Mutating a nanobody against an archaeal CBS domain protein

The target is a CBS domain-containing protein from an Altiarchaeales archaeon.

Target sequence: MKIKEIMHRATTVECPMSISDIAKLMCEKNIGSVLAEKDGCVMVVTERDILKKVVALDKDPKKTKVSDIMTRCAHTIDSNSDVFEASDIFNKYHIRRLPVTEEGKIIGMVTARDVAKSLIYLGLRANITKRSRYVRSKYR

Starting nanobody, numbered sequentially along the chain: DVQLQASGGGSVQAGGSLRLSCVASQNIDIFDYMGWYRQVPGSQRERVALIVKDRTYYAGSVEGRFTISRDNAKNSIYLQMNNLKPEDSAVYYCRANGDDDYWGQGTQVTVSS

In silico complex, binder last:
Amino acid sequence: MKIKEIMHRATTVECPMSISDIAKLMCEKNIGSVLAEKDGCVMVVTERDILKKVVALDKDPKKTKVSDIMTRCAHTIDSNSDVFEASDIFNKYHIRRLPVTEEGKIIGMVTARDVAKSLIYLGLRANITKRSRYVRSKYR
Amino acid sequence: DVQLQASGGGSVQAGGSLRLSCVASQNIDIFDYMGWYRQVPGSQRERVALIVKDRTYYAGSVEGRFTISRDNAKNSIYLQMNNLKPEDSAVYYCRANGDDDYWGQGTQVTVSS
């Protein structure tokens, strides 16, 4: 099962956009994060970043840019990668969200929940197959 | 599927003006933002101007000279380019980004000294 089969579309923004615009976009789309690109790297701004780096510091959201508070995503995954690879990344680095790229461009996002659901489904199929094989061999 | 048709490029003397147009094949209210980008051969595409609802953003090199605008009734965005300089010569592309990312075919702007 490939990441592109279970991923969600990512909301992308541009570095000079204001945090006021990003906050409005997050509300309109009911999302907690947005992605950007800079110098071939995937960057992220979250609701928590806005709280910690803008609101709590009494900064003006209309004058604060995405580029002022964004952080680099240390990990991304290719859209053609297998869900087990994503599971390994989530477990190893203790992260819950993973940007999906294709040819270096942001095309989506996958969550630890999405991967966990896919692994549970695959495990259920494997158990059903083993149970069916057991029953057949028992009557042979 | 969305199509973007860019037009209005051409040749102009330094100090002159041009107006670019980008017409979308459907309602532009659905996009998170739209914008104009430019590229010269051998260079990376650079962001020139963005429009997000009624808010605009400009690259420092064009601020005060270029104005992006939107006409929802015509499904269009525009780029008014004043006081053009030779370094503004490029292919200009319009973009509409939302649930999907769409680009126009580009229109050439050539500014001679």
């Amino acid at each position: 099962m490939k990441i592109k089969e279970i991923m969600h579309r990512a909301t992308t923004v541009e570095c000079p956009m204001s945090i006021s615009d990003i906050a409005k976009l997050m509300c309109e789309k009911n999302i907690g994060s947005v992605l950007a690109e800079k110098d071939g790297c995937v960057m992220v701004v979250t609701e928590r970043d806005i709280l910690k780096k803008v609101v709590a510091l009494d900064k003006d959201p209309k004058k604060t840019k995405v580029s002022d508070i964004m952080t680099r995503c240390a990990h991304t995954i290719d859209s053609n990668s297998d869900v087990f690879e994503a599971s390994d990344i989530f477990n190893k680095y203790h992260i819950r969200r993973l940007p999906v790229t294709e040819e270096g461009k942001i095309i989506g996002m996958v969550t630890a929940r999405d991967v966990a659901k896919s692994l549970i489904y695959l495990g259920l199929r494997a158990n059903i197959t083993k149970r069916s094989r057991y029953v057949r061999s028992k009557y042979r | 599927d969305v199509q973007l048709q860019a037009s209005g490029g051409g040749s102009v003397q330094a100090g002159g003006s041009l107006r670019l147009s980008c017409v979308a094949s459907q309602n532009i209210d659905i996009f998170d933002y739209m914008g104009w980008y430019r590229q010269v051969p051998g260079s990376q595409r650079e962001r020139v101007a963005l429009i997000v609802k009624d808010r605009t953003y400009y690259a420092g090199s064009v601020e005060g000279r270029f104005t992006i605008s939107r006409d929802n009734a015509k499904n269009s965005i525009y780029l008014q380019m004043n006081n053009l300089k030779p370094e503004d010569s490029a292919v200009y592309y319009c973009r509409a980004n939302g649930d999907d990312d769409y680009w126009g075919q580009g229109t050439q702007v050539t500014v001679s000294s």

Every structure and binding effect described here is computed rather than measured.

The first variant carries p.Asp32Ile in CDR1, where the aspartate lies against target Leu25 and forms a salt bridge with Lys29. The prediction: a much worse binder. The nanobody can no longer be placed reliably on the target, perhaps because isoleucine offers the lysine no countercharge.

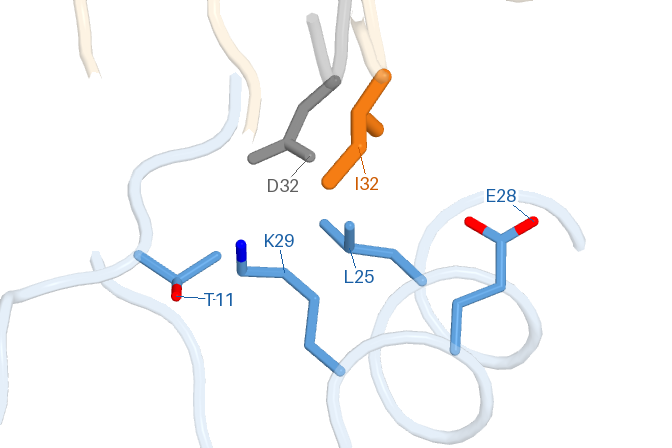
The p.Asp32Ile site, with the old side chain in gray, the new one in orange, and target Thr11, Leu25, Glu28 and Lys29 in blue. These views use one predicted model apiece and draw its polar contacts as dashes; the text goes by what most predictions agree on, which may be fewer bonds.

In CDR2, p.Leu50Tyr replaces a leucine that rests on target Glu14. The sequence containing it is predicted to bind far more loosely. No dependable pose emerges, and the larger ring may simply not fit beside the glutamate.

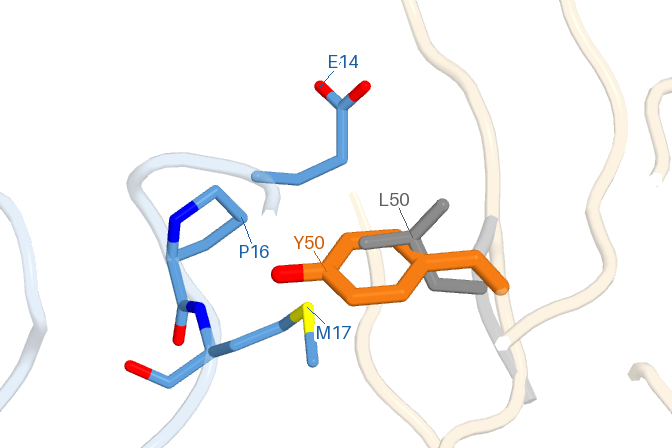
The p.Leu50Tyr variant laid onto the earlier pose, near target Glu14, Pro16 and Met17.

Next, p.Arg55Trp and p.Asp99Tyr come together. Binder Arg55 pairs with target Asp21 but sits near the like charge of Lys24, while Asp99 in CDR3 pairs with target Lys29. The double change sharply decreases predicted affinity. The binding geometry becomes uncertain, plausibly because bulky neutral rings replace salt bridges, though either mutation could be responsible.

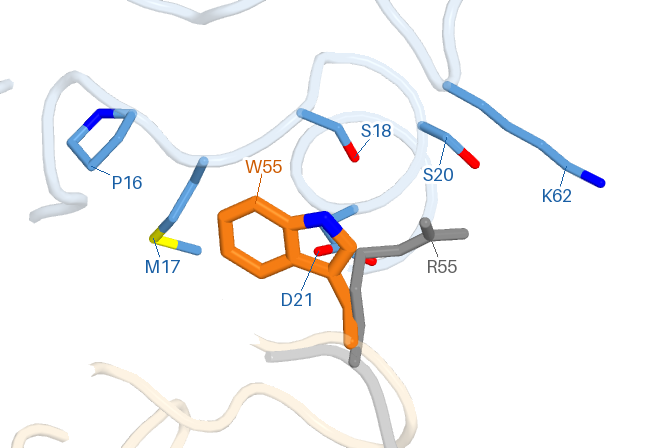
The p.Arg55Trp site superimposed on the earlier pose, with target residues including Ser18 and Asp21.

The pair p.Lys53Asn and p.Asp99Trp alters residues that form salt bridges with target Glu28 and Lys29, respectively. If both are made, the nanobody is expected to bind worse. Its Asn53 finds no lasting partner, and Trp99 leans on target Arg9, which apparently does not repay the lost charge pairing.

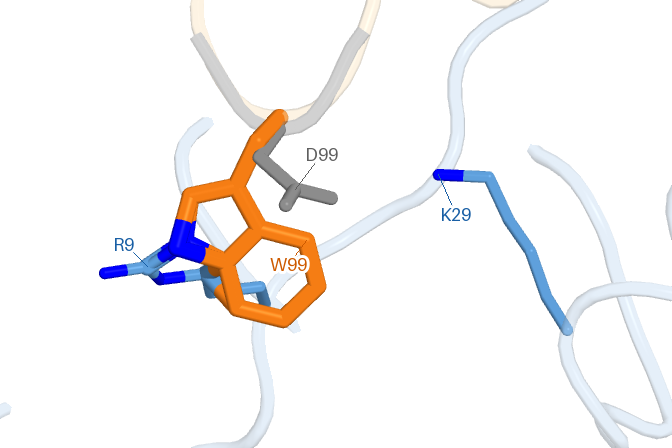
The p.Asp99Trp mutation beside target Arg9 and Lys29.

Still on the starting sequence, p.Asp100Gly removes a CDR3 side chain that pairs with target Arg9. The computed result: a better binder, and the best design so far. Gly100 makes no persistent contact, and binder Tyr37 loses its hydrogen bond to target Glu14, so the contacts do not explain the gain. Glycine may let the loop relax.

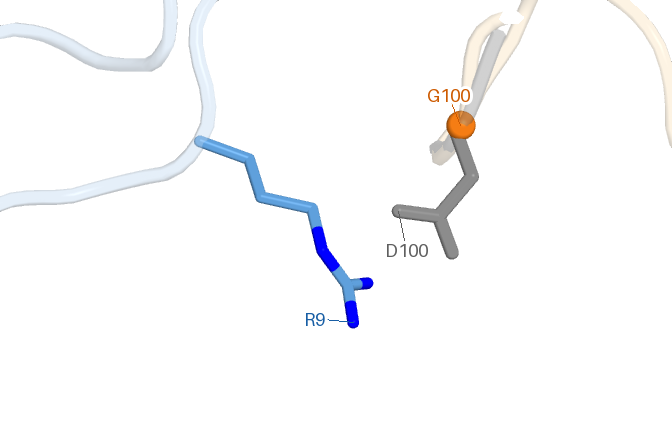
The p.Asp100Gly mutation beside target Arg9.

With Gly100 retained, p.Asn97His changes a CDR3 residue that hydrogen-bonds to the backbone and side chain of target Thr12. This sequence is modelled as binding much more loosely. His97 keeps those bonds and adds packing, but binder Tyr33 gives up its hydrogen bond to target Glu14 and engages Thr12, while binder Tyr37 regains its bond to Glu14. That rearrangement may be costly, although the contacts hardly account for so large a drop.

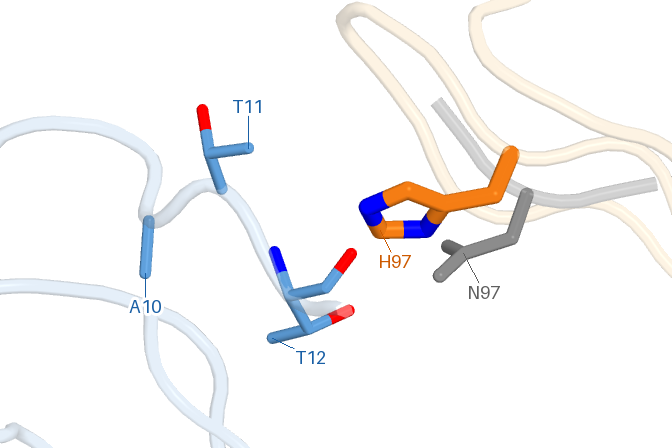
The p.Asn97His mutation with target Ala10, Thr11 and Thr12.

The mutation p.Tyr33Leu replaces a CDR1 ring that covers target Val13, Glu14 and Met17 and hydrogen-bonds to Glu14. The change greatly decreases the nanobody's computed affinity. There is no convincing model of the complex, suggesting that leucine lacks the broad face or hydrogen-bond donor this patch needs.

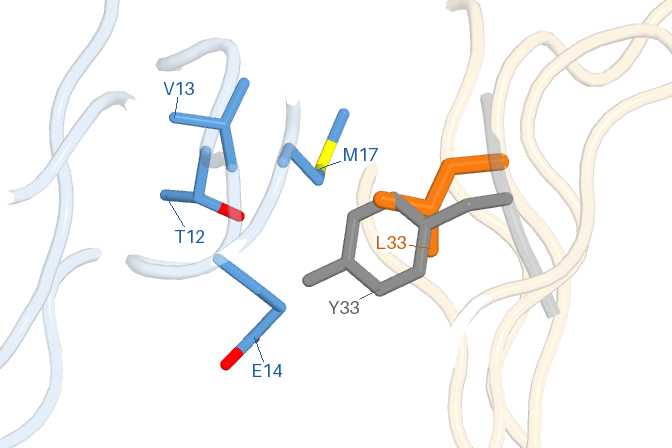
The p.Tyr33Leu mutation with target Thr12, Val13, Glu14 and Met17.

Another variant combines p.Tyr57Lys and p.Asp99Leu. In CDR2, Tyr57 lies across target Pro16 and Met17 and hydrogen-bonds to Ser18 and Asp21. Binder Asp99 pairs with target Lys29 and now also has a backbone hydrogen bond to Arg9. With both mutations, the nanobody is predicted to bind far worse. Its placement is unresolved, and the loss of either the ring's contacts or the acidic charge could be why.

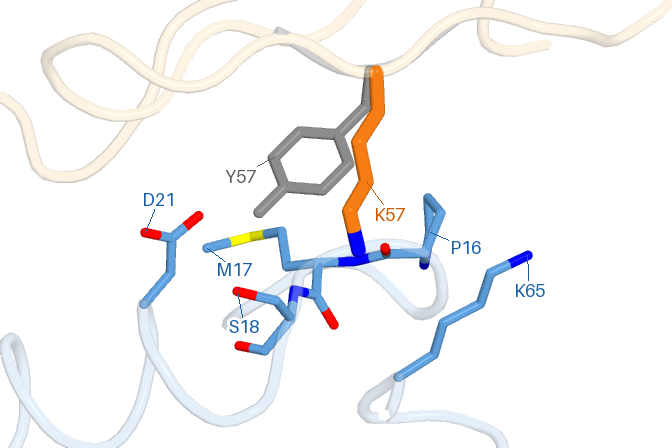
The p.Tyr57Lys site laid onto the earlier pose, with target residues including Pro16, Met17, Ser18 and Asp21.

The mutations p.Tyr33Trp and p.Tyr57Leu exchange both of these tyrosines, which share target Met17 and reach Glu14 and Asp21, respectively. The prediction: essentially no change in binding, so the Gly100 design stays. Trp33 preserves the packing and hydrogen-bonds to the backbone of target Thr12, a bond that binder Asn97 loses. Leu57 touches only target Met17. Position 33 seems to accept another aromatic, but a gain at one site could be masking a loss at the other.

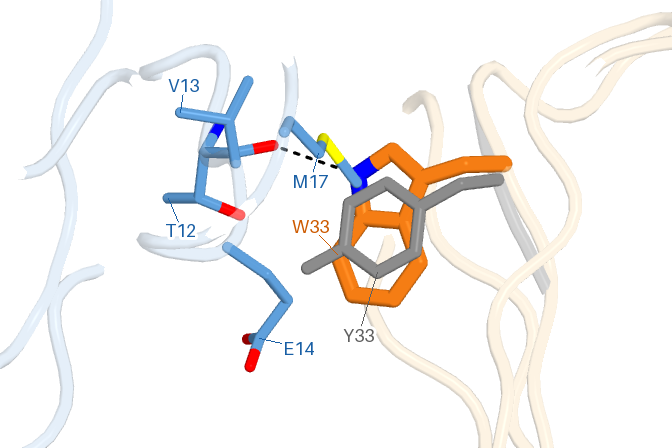
The p.Tyr33Trp mutation with target Thr12, Val13, Glu14 and Met17.

Next come p.Asp54Trp, at a CDR2 position with no stable target contact, and p.Asp99Glu, at the aspartate that engages target Arg9 and Lys29. The sequence containing both is predicted to bind more tightly and becomes the best design so far. Trp54 spreads over Asp21, Lys24, Leu25 and Glu28 on the target helix. Glu99 keeps the Lys29 salt bridge without the Arg9 bond, and binder Tyr33 leaves target Val13. Burying helix surface under the indole is a likely benefit, though neither mutation is tested alone.

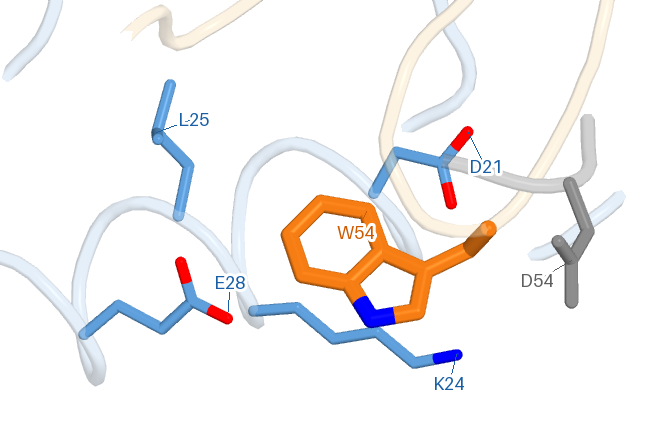
The p.Asp54Trp mutation with target Asp21, Lys24, Leu25 and Glu28.

On that background, p.Val52Ile and p.Arg55Ser alter a valine that grazes target Met17 and Asp21 and the arginine that pairs with Asp21 near Lys24. Together they increase predicted affinity, and both are carried forward. Ile52 remains a glancing contact, Ser55 hydrogen-bonds to target Asp21, and binder Leu50 loses its packing against target Met17. Serine may hold the aspartate while relieving repulsion from Lys24, but the isoleucine could also contribute.

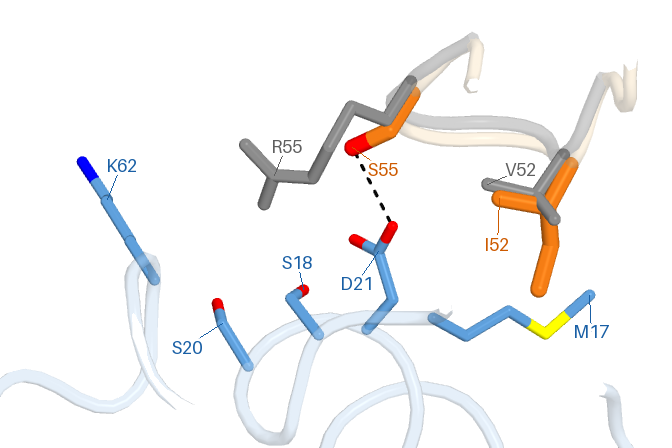
The p.Arg55Ser and p.Val52Ile mutations, with target residues including Met17, Ser18 and Asp21.

The combination of p.Tyr33Arg and p.Tyr57Phe revisits the tyrosines, the first on target Glu14 and Met17, the second spanning Pro16, Met17, Ser18 and Asp21. If these are made, the nanobody is expected to bind much worse. No trustworthy pose results. Arginine may be a poor substitute for a ring even beside a glutamate, and phenylalanine lacks the hydroxyl for hydrogen bonding.

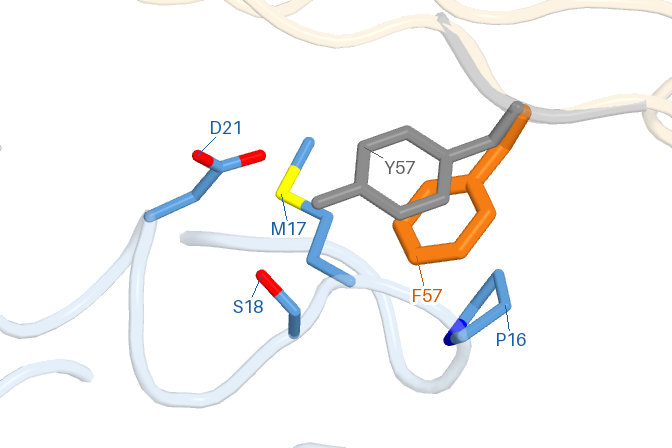
The p.Tyr57Phe site superimposed on the earlier pose, with target Pro16, Met17, Ser18 and Asp21.

With p.Ile52Gly and p.Trp54Tyr, the residues changed are the isoleucine brushing target Met17 and Asp21 and the tryptophan covering the helix. The modelled outcome: a worse binder. Gly52 has no regular contact, while Tyr54 rests on target Asp21 and Lys24 and hydrogen-bonds to Glu28 but misses Leu25. Binder Asp32 also loses packing against target Lys29, and binder Tyr57 a hydrogen bond to target Ser18. The smaller side chains probably leave a looser fit.

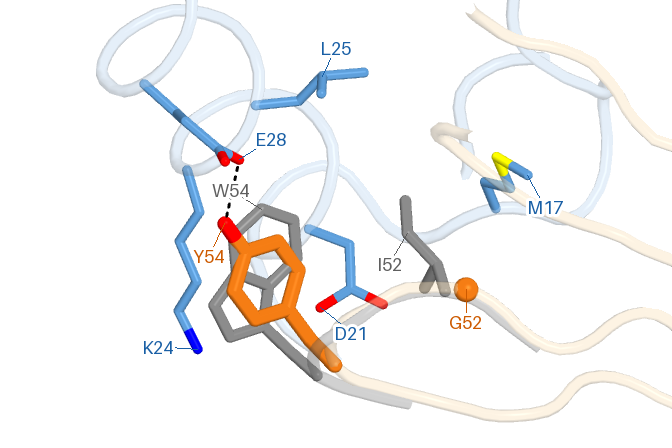
The p.Trp54Tyr and p.Ile52Gly mutations with target Met17, Asp21, Lys24, Leu25 and Glu28.

In CDR3, p.Arg95Ile and p.Glu99Gln neutralize the partners of target Glu14 and Lys29, respectively. The resulting sequence is computed to bind far more loosely. Ile95 makes no sustained contact, and Gln99 turns to target Arg9 with packing and a backbone hydrogen bond. Binder Tyr37 recovers its bond to target Glu14, while binder Asn97 releases the backbone of target Thr12. The new neutral contacts seem unable to replace the salt bridges.

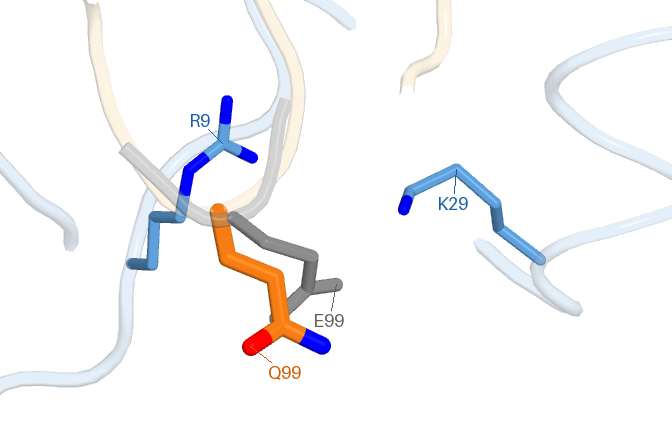
The p.Glu99Gln mutation beside target Arg9 and Lys29.

The pair p.Tyr57Lys and p.Arg95Tyr changes the ring on target Pro16, Met17, Ser18 and Asp21 and the arginine paired with Glu14. These changes steeply decrease modelled affinity. The nanobody shifts, leaving Lys57 skimming target Pro16, Ser18, Asp21 and Lys62, and Tyr95 just reaching Glu14. Binder Asn97 again loses the target's Thr12 backbone. Disturbing both attachment points probably unseats the interface.

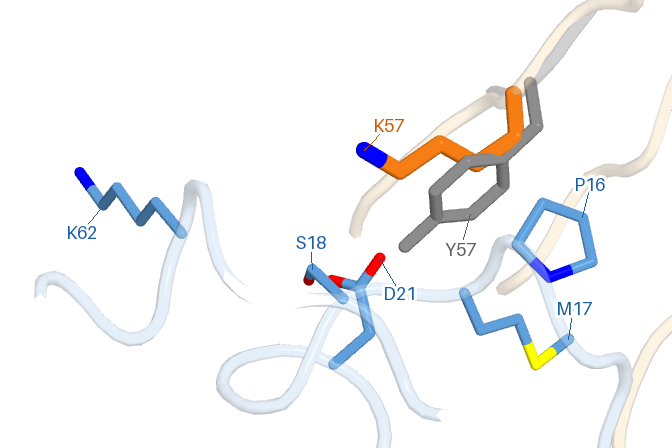
The p.Tyr57Lys mutation with target Pro16, Met17, Ser18, Asp21 and Lys62.

In another variant, p.Asp32Leu replaces the aspartate against target Leu25 and Lys29, and p.Tyr57Phe the tyrosine hydrogen-bonded to Ser18 and Asp21. If both are made, the nanobody is predicted to bind far worse. It has no well-defined position on the target. Both mutations roughly preserve size while removing polar groups, which suggests that shape alone is insufficient at one or both sites.

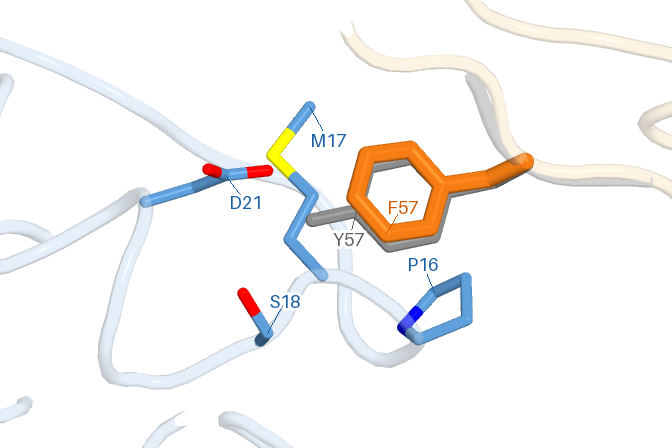
This variant's p.Tyr57Phe site laid onto the earlier pose, beside target Pro16, Met17, Ser18 and Asp21.

The best design overall carries p.Val52Ile, p.Asp54Trp, p.Arg55Ser, p.Asp99Glu and p.Asp100Gly. It is predicted to bind far better than the starting nanobody, with a confidently modelled interface.

Final sequence: DVQLQASGGGSVQAGGSLRLSCVASQNIDIFDYMGWYRQVPGSQRERVALIIKWSTYYAGSVEGRFTISRDNAKNSIYLQMNNLKPEDSAVYYCRANGEGDYWGQGTQVTVSS

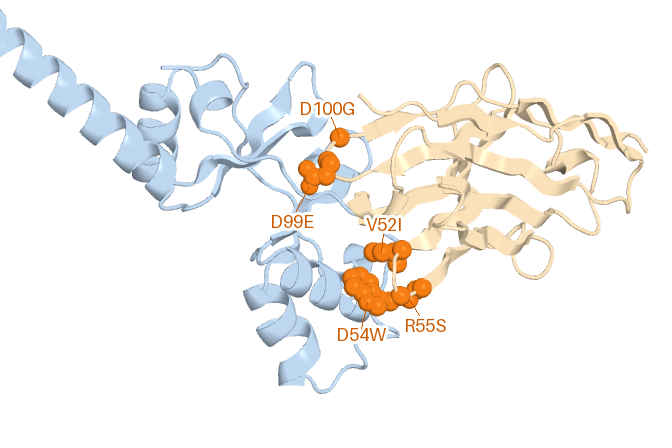
The final complex, with the target pale blue, the binder pale orange and side chains that differ from the start as orange spheres.

Against this target, the predictions favor aromatic packing surrounded by matched charges. The binder's Tyr33 covers target Glu14 and Met17, its Tyr57 lies on Pro16 and Met17 while hydrogen-bonding to Ser18 and Asp21, and its Trp54 covers the helix. Binder Arg47 and Arg95 pair with target Glu14, binder Lys53 with target Glu28, and acids at binder positions 32 and 99 with target Lys29. Elsewhere on the binder, the models favor Leu50 and Asn97 over the larger rings tried, Ser55 together with Ile52, and glycine at 100.

The predictions argue against neutralizing the partners of target Glu14, Glu28 and Lys29, removing the aromatic ring at binder position 33, or shrinking positions 52 and 54 together. Binder Tyr57 is safest kept, since its replacement is tolerated only as leucine alongside Trp33. Many of these preferences rest on paired mutations, and not every salt bridge needs preserving: those to target Arg9 and Asp21 both disappear as predicted binding improves.